Our target was a DUF928 domain-containing protein from Cyanophyceae, the cyanobacteria.

Target sequence: MTHLSIARLVCYLWLSSMAVAPLAWAEPFQPPNRGLPGRREGAATRGCVLGRPSRLVALLPDTNLGLTTEAYPTFFWYMPRSQARFVEFSLYQANPEGDRQLIYSSTLSVANEAGIASVSLPQHSGLPALEIGQDYQWSVAIICNPNNRRGDLRVDGWVHRITPEDDLAAALATANRSEQVGLYASHGVWFDAVGTLAELQMADPEDPELQARWQELLESVGLAVIAEQPFLGAATTPLTLLP

The site combined a few strands with neighbouring loops and a stretch near the C-terminus, and facing it was a helical minibinder of 94 residues.

Starting binder sequence: QEPAYGWKYLDKLFKGLSREQFEAQVEEMVKDSPKAKPLADKIRAFYNSVKAGASDEQKVKDYIGVVRAVQEANDPDVYAALLRFLGAVIDLNQ

Computed backbone of the complex, before any changes:
Amino acid sequence: MTHLSIARLVCYLWLSSMAVAPLAWAEPFQPPNRGLPGRREGAATRGCVLGRPSRLVALLPDTNLGLTTEAYPTFFWYMPRSQARFVEFSLYQANPEGDRQLIYSSTLSVANEAGIASVSLPQHSGLPALEIGQDYQWSVAIICNPNNRRGDLRVDGWVHRITPEDDLAAALATANRSEQVGLYASHGVWFDAVGTLAELQMADPEDPELQARWQELLESVGLAVIAEQPFLGAATTPLTLLP
Amino acid sequence: QEPAYGWKYLDKLFKGLSREQFEAQVEEMVKDSPKAKPLADKIRAFYNSVKAGASDEQKVKDYIGVVRAVQEANDPDVYAALLRFLGAVIDLNQ
């Protein structure tokens, strides 16, 4: 009887060790954020952010990468209430050598209100269209102290331009704007889904269906905490730099 | 043509300033950062074209001069002085 009990205990410990090995095999998750470093959210540990939620949040999937079909997309972030006067938007092209090159920068004037802010890449400005099949890094920085830029509260993420596949392109051609939101979202075209839904909401801000769809879209990427924040509209840009 | 994005915003701000208000703010910028003087000269050129009612082409040219002066300075102290100047100008338009 004692020999059988010892054998069962040893088997149990052995099986536990072997079970960990199969779990390790199941753990090689192919991460959608692999090779795309950055922070979608910045905690407000600095003294110039006042609002609640006290975070700077780039509107992106949790992979930190969004797709677009647009040559000049609109970028969205949650802007907390702050004492800052300016935000810096920056766009970088990744080089094959692993560094990056700044290709666009804009100094944005901010209001004293918390909400969903945005900026569009300017057409007809000398900025080339985003290249299809290319990754670009974008960044929003709250400038709390212009004399100490190392103290900025910053978020960053990625945008990748695609051409829609034939089935999506055909469906979009016959869809109205409201239907296009669903088509973009279901095909993982983040920037076009967010941009189209934001446009519809700003045109009809009291529509509870549009409000619910906005909440559902943000919840689907883990951004429920900012889903009820108001739209601030397009940021005002006193200065644009094209290096 | 490669017009600088944002020149219309600054055009509107400067239209709302008297020369006395504008020159006071430029003097503060240069006092706070003497390295900002080349930038201040370009800002003054743009302001002059705004107040003169110059063509959009001339105003864009002068605005590009401002943008290039910022880039050529490549100096965080000059950029900080510019941000404080812009903040003061925005406040004067309230």

At the outset, binder helix 5 lay across target Phe86, Ile143 and Pro146 and formed a salt bridge with target Arg85. Helices 1 and 4 met the target's C-terminal stretch, from Thr236 to Leu241, while the binder's N-terminal loop reached target Pro122 and Ser125. Every structure here, and every gain, loss or tie, was computed rather than measured. Each variant was built on the best design so far, which I will call the reference.

We began with Ile64Leu, in helix 4, where the isoleucine had no lasting contact with the target. The variant outperformed the start in silico and became the reference. Leucine made no lasting contact either, but binder Val70 now rested on target Leu241, so the benefit may have come indirectly, through the packing of the helix.

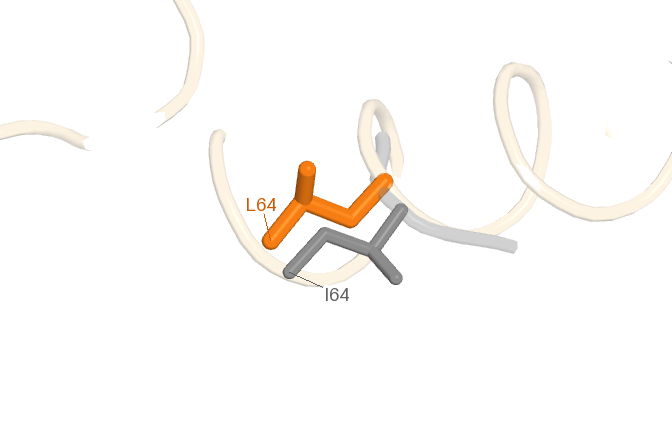
Ile64Leu is shown with the old side chain gray and the new one orange; target residues, blue in the close-ups, were too distant to draw here. Here and below, any dashes link polar atoms that lie close in one sampled model; the text counts only contacts that most of the models share.

Tyr9Phe, in helix 1, altered a tyrosine that hydrogen-bonded to target Ser109 and lay against it, Thr236 and Pro238. The prediction hardly moved, and the reference stayed. Phenylalanine touched target Ser109, Thr237 and Pro238, suggesting that the ring could manage without its hydroxyl.

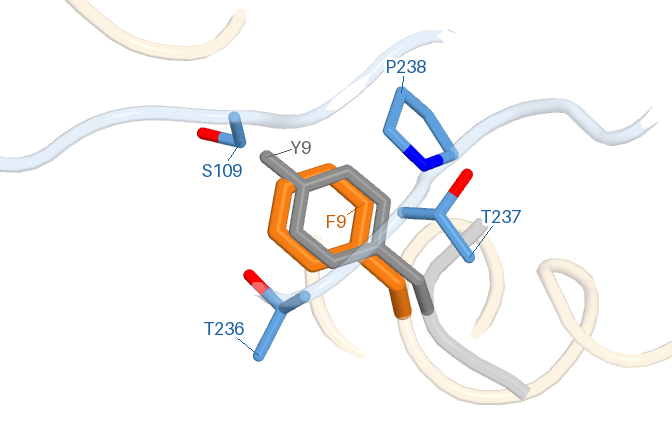
Tyr9Phe is shown with target Ser109, Thr236, Thr237 and Pro238.

Next came Gly6Val + Val70Trp + Arg84Met. Gly6 had skimmed target Thr237 to Leu239, Val70 had rested on Leu241, and Arg84 had grazed Asn147. The calculation strongly disfavored the combination. Yet all three found partners on the target: valine met Thr237 and Thr240, tryptophan Leu239 and Leu241, and methionine Pro146. Added bulk may have strained the fit, but the contacts alone did not explain the loss.

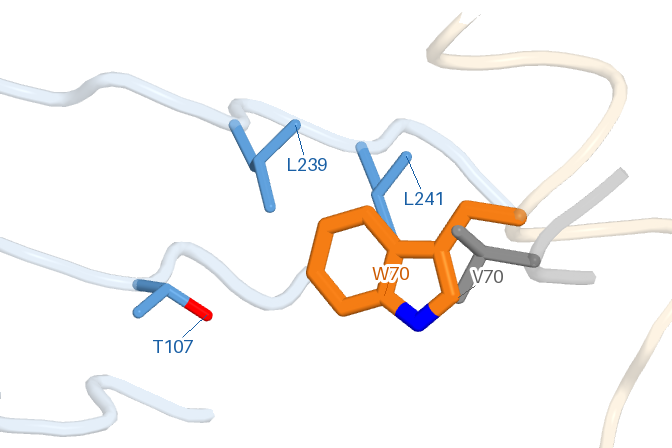
Val70Trp is shown with target Thr107, Leu239 and Leu241.

In Leu10Asn + Ala80Gly + Leu82Met, the alanine had sat against target Pro146 and Asn147, while the leucines had only brushed Pro238 and Leu239, respectively. This variant came out far behind in the prediction, and could not be placed reliably on the target. A polar replacement for leucine, or a glycine within a helix, might have unsettled the binder's fold.

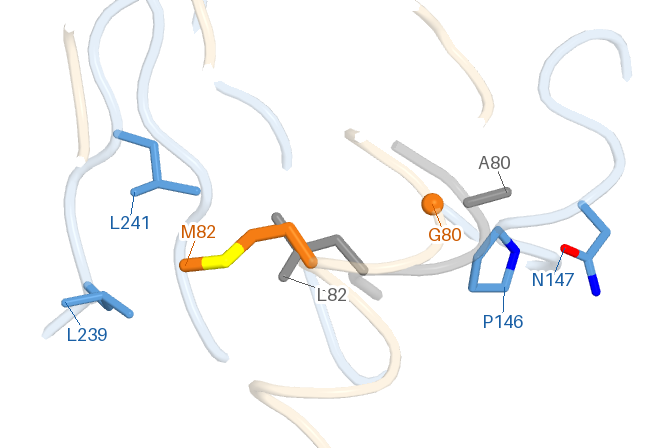
Ala80Gly and Leu82Met appear with target Pro146, Asn147, Leu239 and Leu241.

Tyr5Thr replaced a ring in the N-terminal loop that leaned on target Pro122 and Ser125. The modelled interaction was about as strong as before, and the reference was kept. Threonine merely grazed target Thr237, so the ring's contacts probably contributed little.

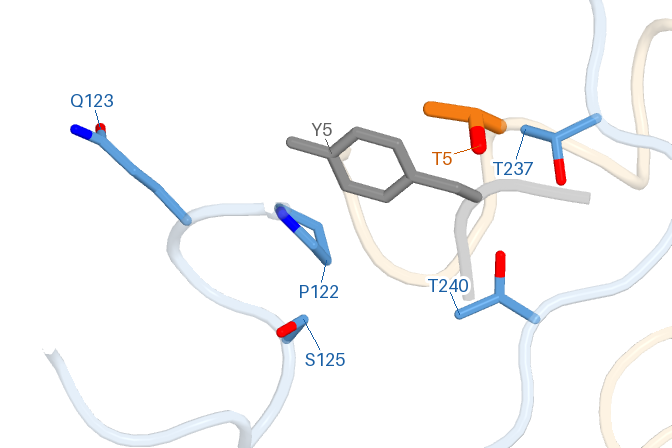
Tyr5Thr is shown with target Pro122, Ser125 and Thr237 among its neighbours.

Gln1Thr + Gly6Phe + Ile90Val changed a glutamine that brushed target His124, the glycine beside target Thr237 to Leu239, and an isoleucine seated on target Phe86. It underperformed badly in silico, with no trustworthy arrangement of the complex. A ring at position 6 may have lacked room, though that mutation was not isolated.

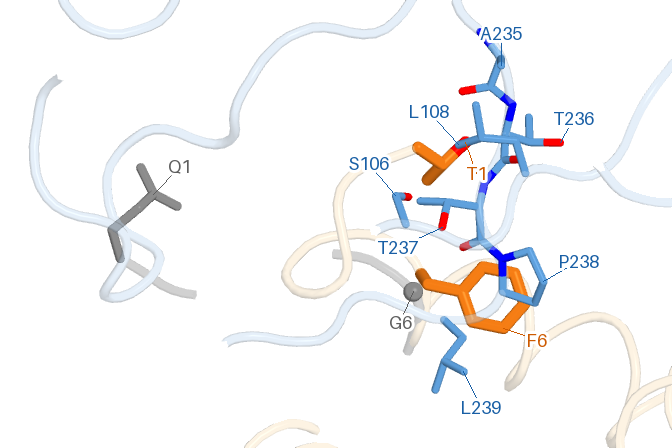
Gly6Phe and Gln1Thr, overlaid on the reference's pose, appear with target Ser106, Leu108 and Ala235 to Leu239.

With Leu86Glu, we turned to a helix 5 leucine that pressed against target Phe86. The modelled interaction got much weaker, and the binder's placement became uncertain. The likely reason was the cost of burying a carboxylate against a nonpolar ring.

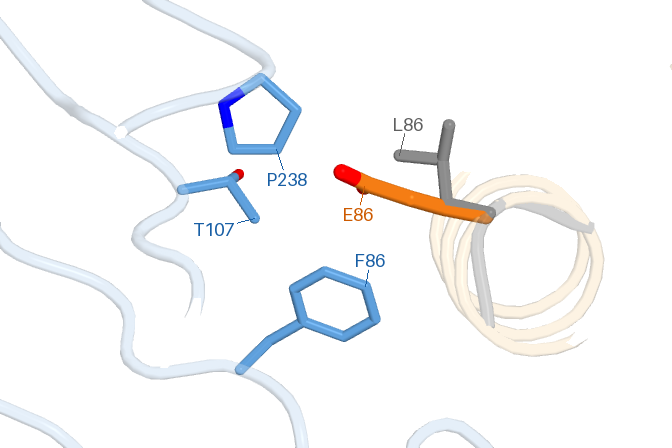
Leu86Glu, overlaid on the reference's pose, appears with target Phe86, Thr107 and Pro238.

Tyr5Arg + Ala80Arg + Arg84Gln replaced the tyrosine on target Pro122 and Ser125, the alanine on Pro146 and Asn147, and the arginine at the edge of Asn147. The variant came out behind in the prediction. Arg5 hydrogen-bonded to the backbone of target Ser120 and Arg80 to target Asn147, while Gln84 made only glancing contact and binder Tyr9 lost target Thr236. The new bonds apparently did not repay the costs of the combination.

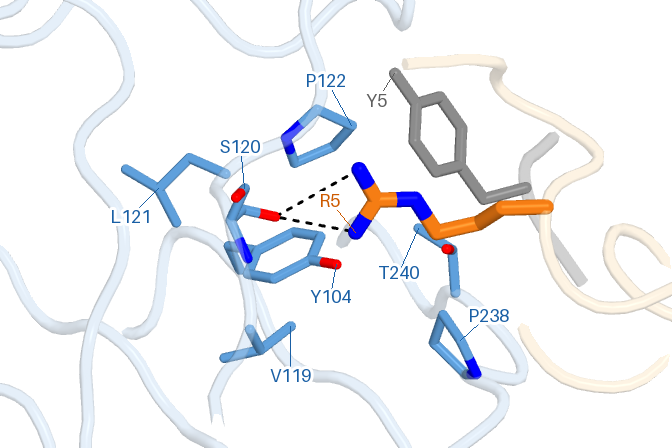
Tyr5Arg is shown with target residues including Ser120, Pro122 and Pro238.

Asp91Tyr exchanged the helix 5 aspartate that formed the salt bridge with target Arg85. It was heavily disfavored by the calculation. Tyrosine found no stable partner on the target, which suggested that the charge pair had been an important anchor.

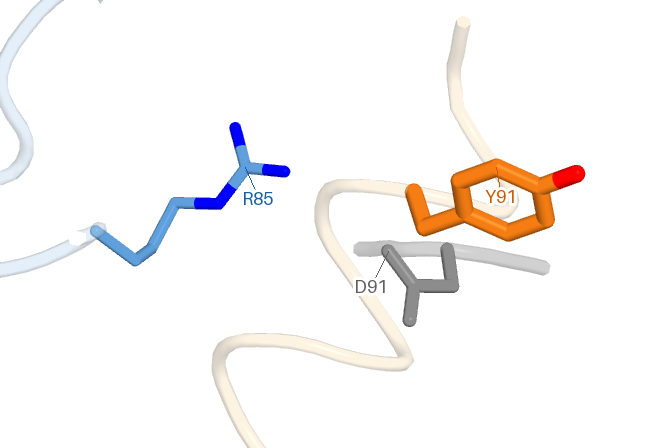
Asp91Tyr is shown with target Arg85.

Ala80Arg was then tried alone, at the helix 5 alanine facing target Pro146 and Asn147. It underperformed the reference by a wide margin in silico. Arginine kept both contacts and added a hydrogen bond to Asn147, so the contacts did not explain the result. Perhaps a long, charged chain was costly to confine there, which would also fit the earlier combination containing it.

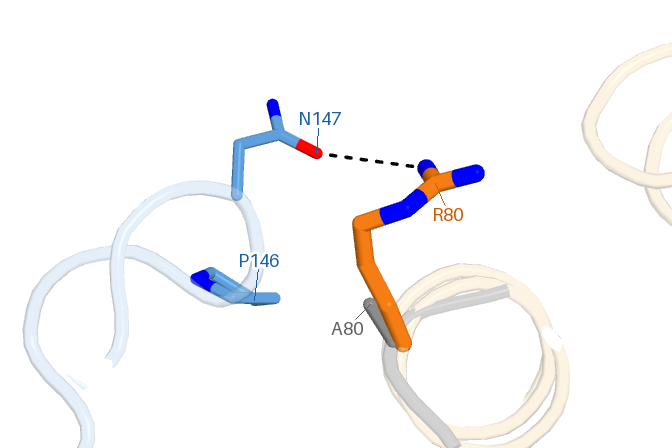
Ala80Arg is shown with target Pro146 and Asn147.

Glu2Ala + Val67Ile + Val70Ile involved a loop glutamate that just reached target His124 and two helix 4 valines on target Leu241. The prediction put it far behind. Ala2 brushed target Ser125 and Leu242, Ile67 stayed on Leu241, Ile70 shifted to Leu239, and binder Tyr9 no longer lay against target Ser109. The larger side chains may have nudged the binder out of register.

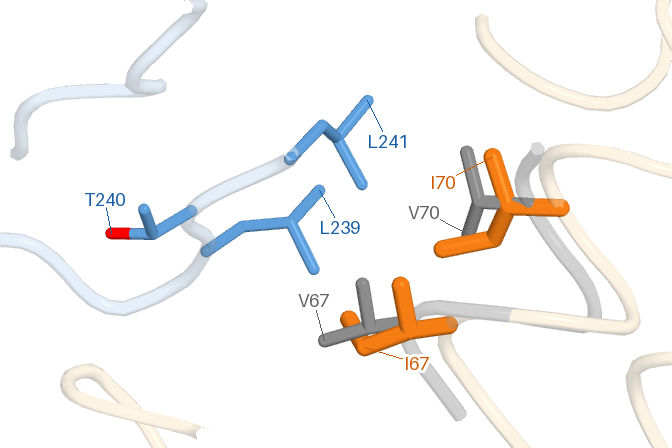
Val67Ile and Val70Ile appear with target Leu239, Thr240 and Leu241.

In Gln1Leu + Tyr63Met + Gly87Phe, the glutamine had grazed target His124, Tyr63 in helix 4 had hydrogen-bonded to the backbone of target Pro238 and Thr240, and the backbone of Gly87 had bonded to target Arg85. The calculation sharply disfavored this variant and gave no dependable pose. Methionine lacked the bonding hydroxyl and phenylalanine added bulk; either could have been responsible.

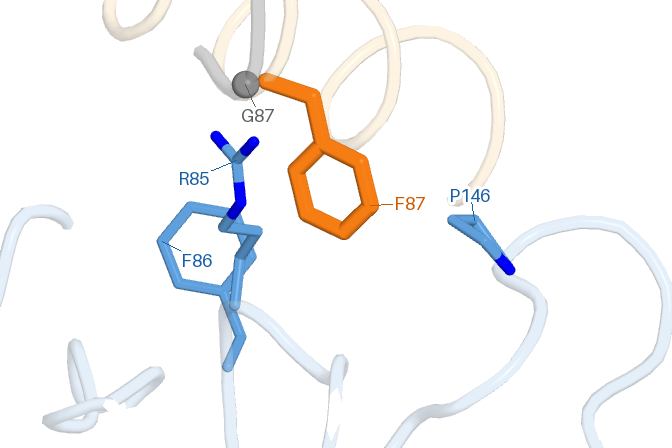
Gly87Phe is shown with target Arg85, Phe86 and Pro146.

Gly87Arg changed only that helix 5 glycine, with its backbone bond to target Arg85. The modelled interaction weakened greatly. The new arginine lay against Arg85 and the hydrogen bond was gone. Like charges probably repelled, and since both replacements tried here were large, lack of space was also plausible.

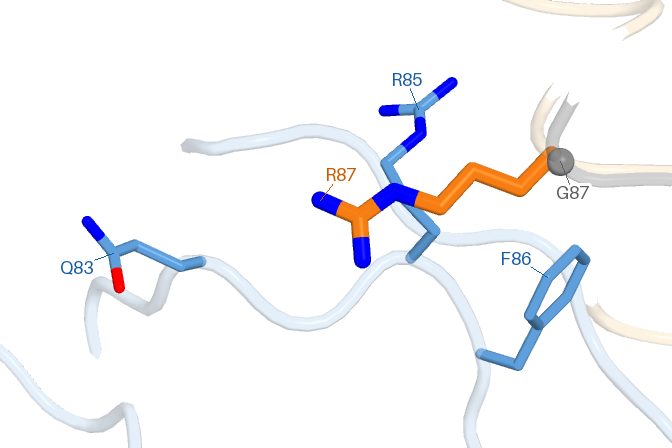
Gly87Arg is shown with target Gln83, Arg85 and Phe86.

Tyr9Phe + Gln71Lys + Ile90Met spanned three helices. Tyr9 had contacted target Ser109, Thr236 and Pro238; Gln71 had touched target Leu241 and bonded to the backbone of Leu242; and Ile90 had sat on target Phe86. The variant came out ahead in the prediction and became the reference. Phe9 covered target Ser109 and Thr236 to Pro238, Lys71 kept the backbone bond and reached target Pro243, and Met90 remained on Phe86. Binder Val67 also gained target Leu239, and Arg84 bonded to target Asn147. Because Tyr9Phe alone had been neutral, the gain presumably needed at least one of the other mutations.

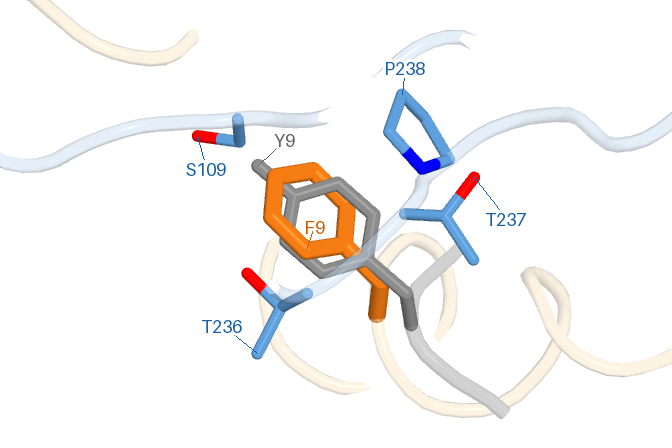
Tyr9Phe is shown with target Ser109 and Thr236 to Pro238.

Tyr5Phe took the hydroxyl from a tyrosine that now touched target Pro122 and bonded to the backbone of Gln123. The calculation had no real preference, so the reference stood. Phenylalanine lay on target Pro122 and Ser125 without that bond, again suggesting a tolerant position.

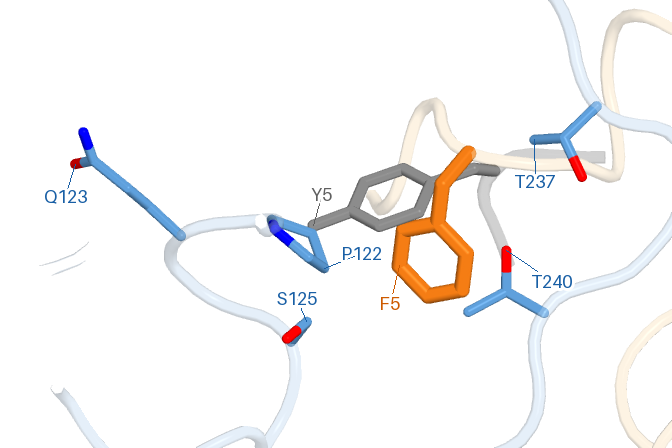
Tyr5Phe is shown with target residues including Pro122, Gln123 and Ser125.

Phe9Leu replaced the ring spanning target Ser109 and Thr236 to Pro238. In silico, it underperformed severely. Leucine held the latter stretch but missed Ser109, and binder Val67 and Tyr79 both lost target Leu239. A nonpolar side chain was apparently insufficient without the ring's reach.

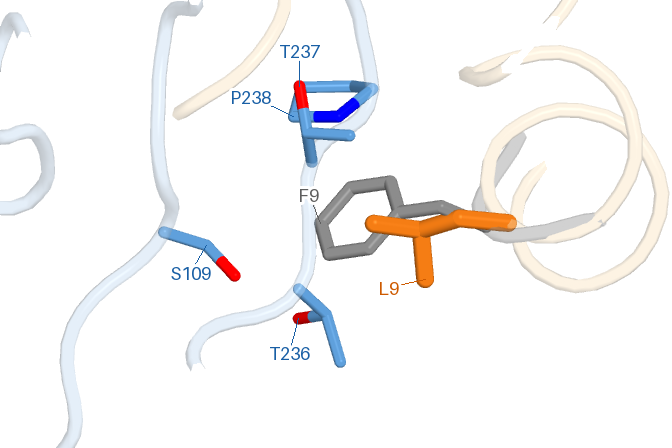
Phe9Leu is shown with target Ser109 and Thr236 to Pro238.

Phe9His put a different ring against those same target residues. The modelled interaction became far weaker. Histidine retained only Thr236 and Pro238, while binder Val67, Val70 and Tyr79 all came away from target Leu239. The smaller, more polar ring probably filled this space less well than phenylalanine or tyrosine.

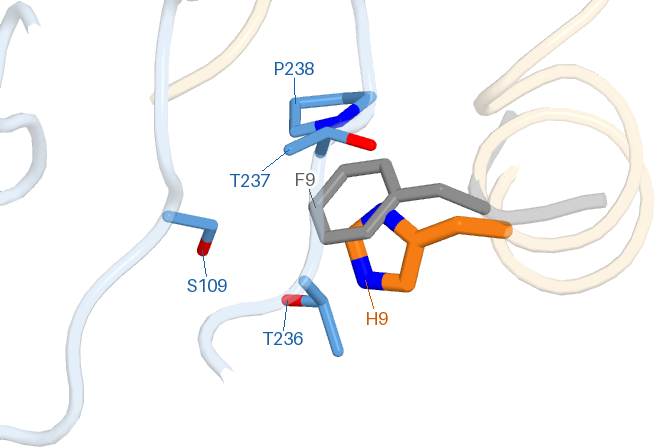
Phe9His is shown with target Ser109 and Thr236 to Pro238.

Phe9Thr + Arg84Lys + Gln94Tyr altered that phenylalanine again, along with an arginine lying on target Pro146 and bonded to Asn147, and a terminal glutamine that brushed target Arg85. It fell far behind in the prediction. Thr9 touched only target Thr237, Lys84 kept just the hydrogen bond, and Tyr94 had no lasting contact. Binder Val67 and Val70 lost target Leu239, and Lys71 lost its backbone bond. This resembled the other small replacements at position 9, although the blame could not be assigned to one mutation.

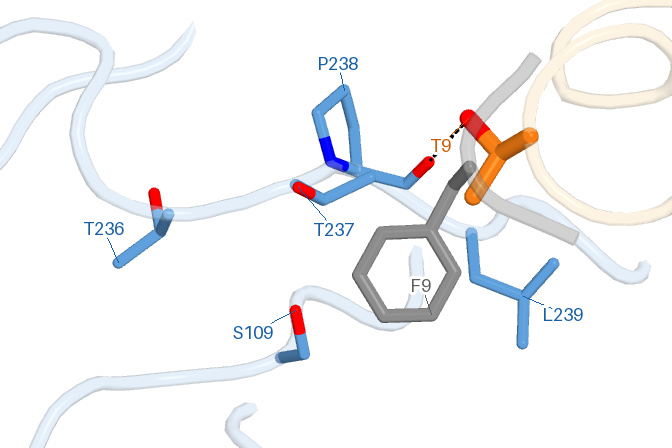
Phe9Thr is shown with target Ser109 and Thr236 to Leu239.

The best design overall therefore carried Tyr9Phe + Ile64Leu + Gln71Lys + Ile90Met. It far outperformed the start in silico, and its interface was predicted with confidence.

Final binder sequence: QEPAYGWKFLDKLFKGLSREQFEAQVEEMVKDSPKAKPLADKIRAFYNSVKAGASDEQKVKDYLGVVRAVKEANDPDVYAALLRFLGAVMDLNQ

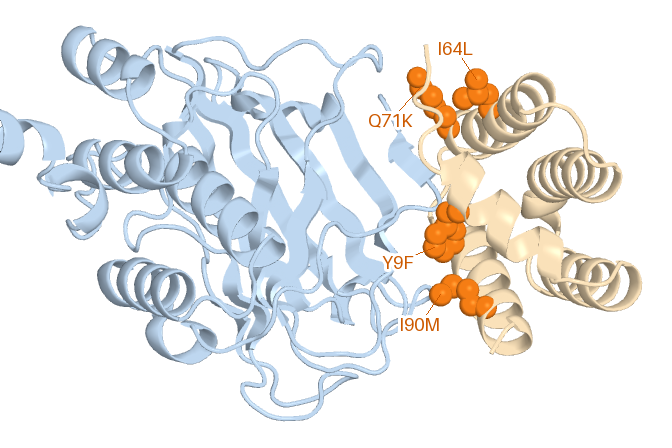
The whole final complex is shown with the target pale blue, the binder pale orange and the side chains that differ from the start as orange spheres.

So what did this target want from a binder? Along helix 5, the predictions favored nonpolar side chains over target Phe86, supplied by Leu83, Leu86 and Met90, and an acidic residue at 91 to pair with target Arg85. They favored keeping Ala80 and Gly87 small, and a six-membered aromatic ring at binder position 9 to bridge target Ser109 and Pro238. In the best model, binder Val67, Val70 and Tyr79 gathered around target Leu239, Tyr63 and Lys71 hydrogen-bonded to the nearby target backbone, and Leu64 seemed to help indirectly. Binder position 5 tolerated both threonine and phenylalanine.

The predictions argued against a negative charge at binder position 86, arginine at 80 or 87, a smaller residue at 9, and loss of the salt bridge. Extra bulk at 6, 67 or 70 was also suspect, though tested only in combinations. An added contact or hydrogen bond was no guarantee of a stronger modelled interaction.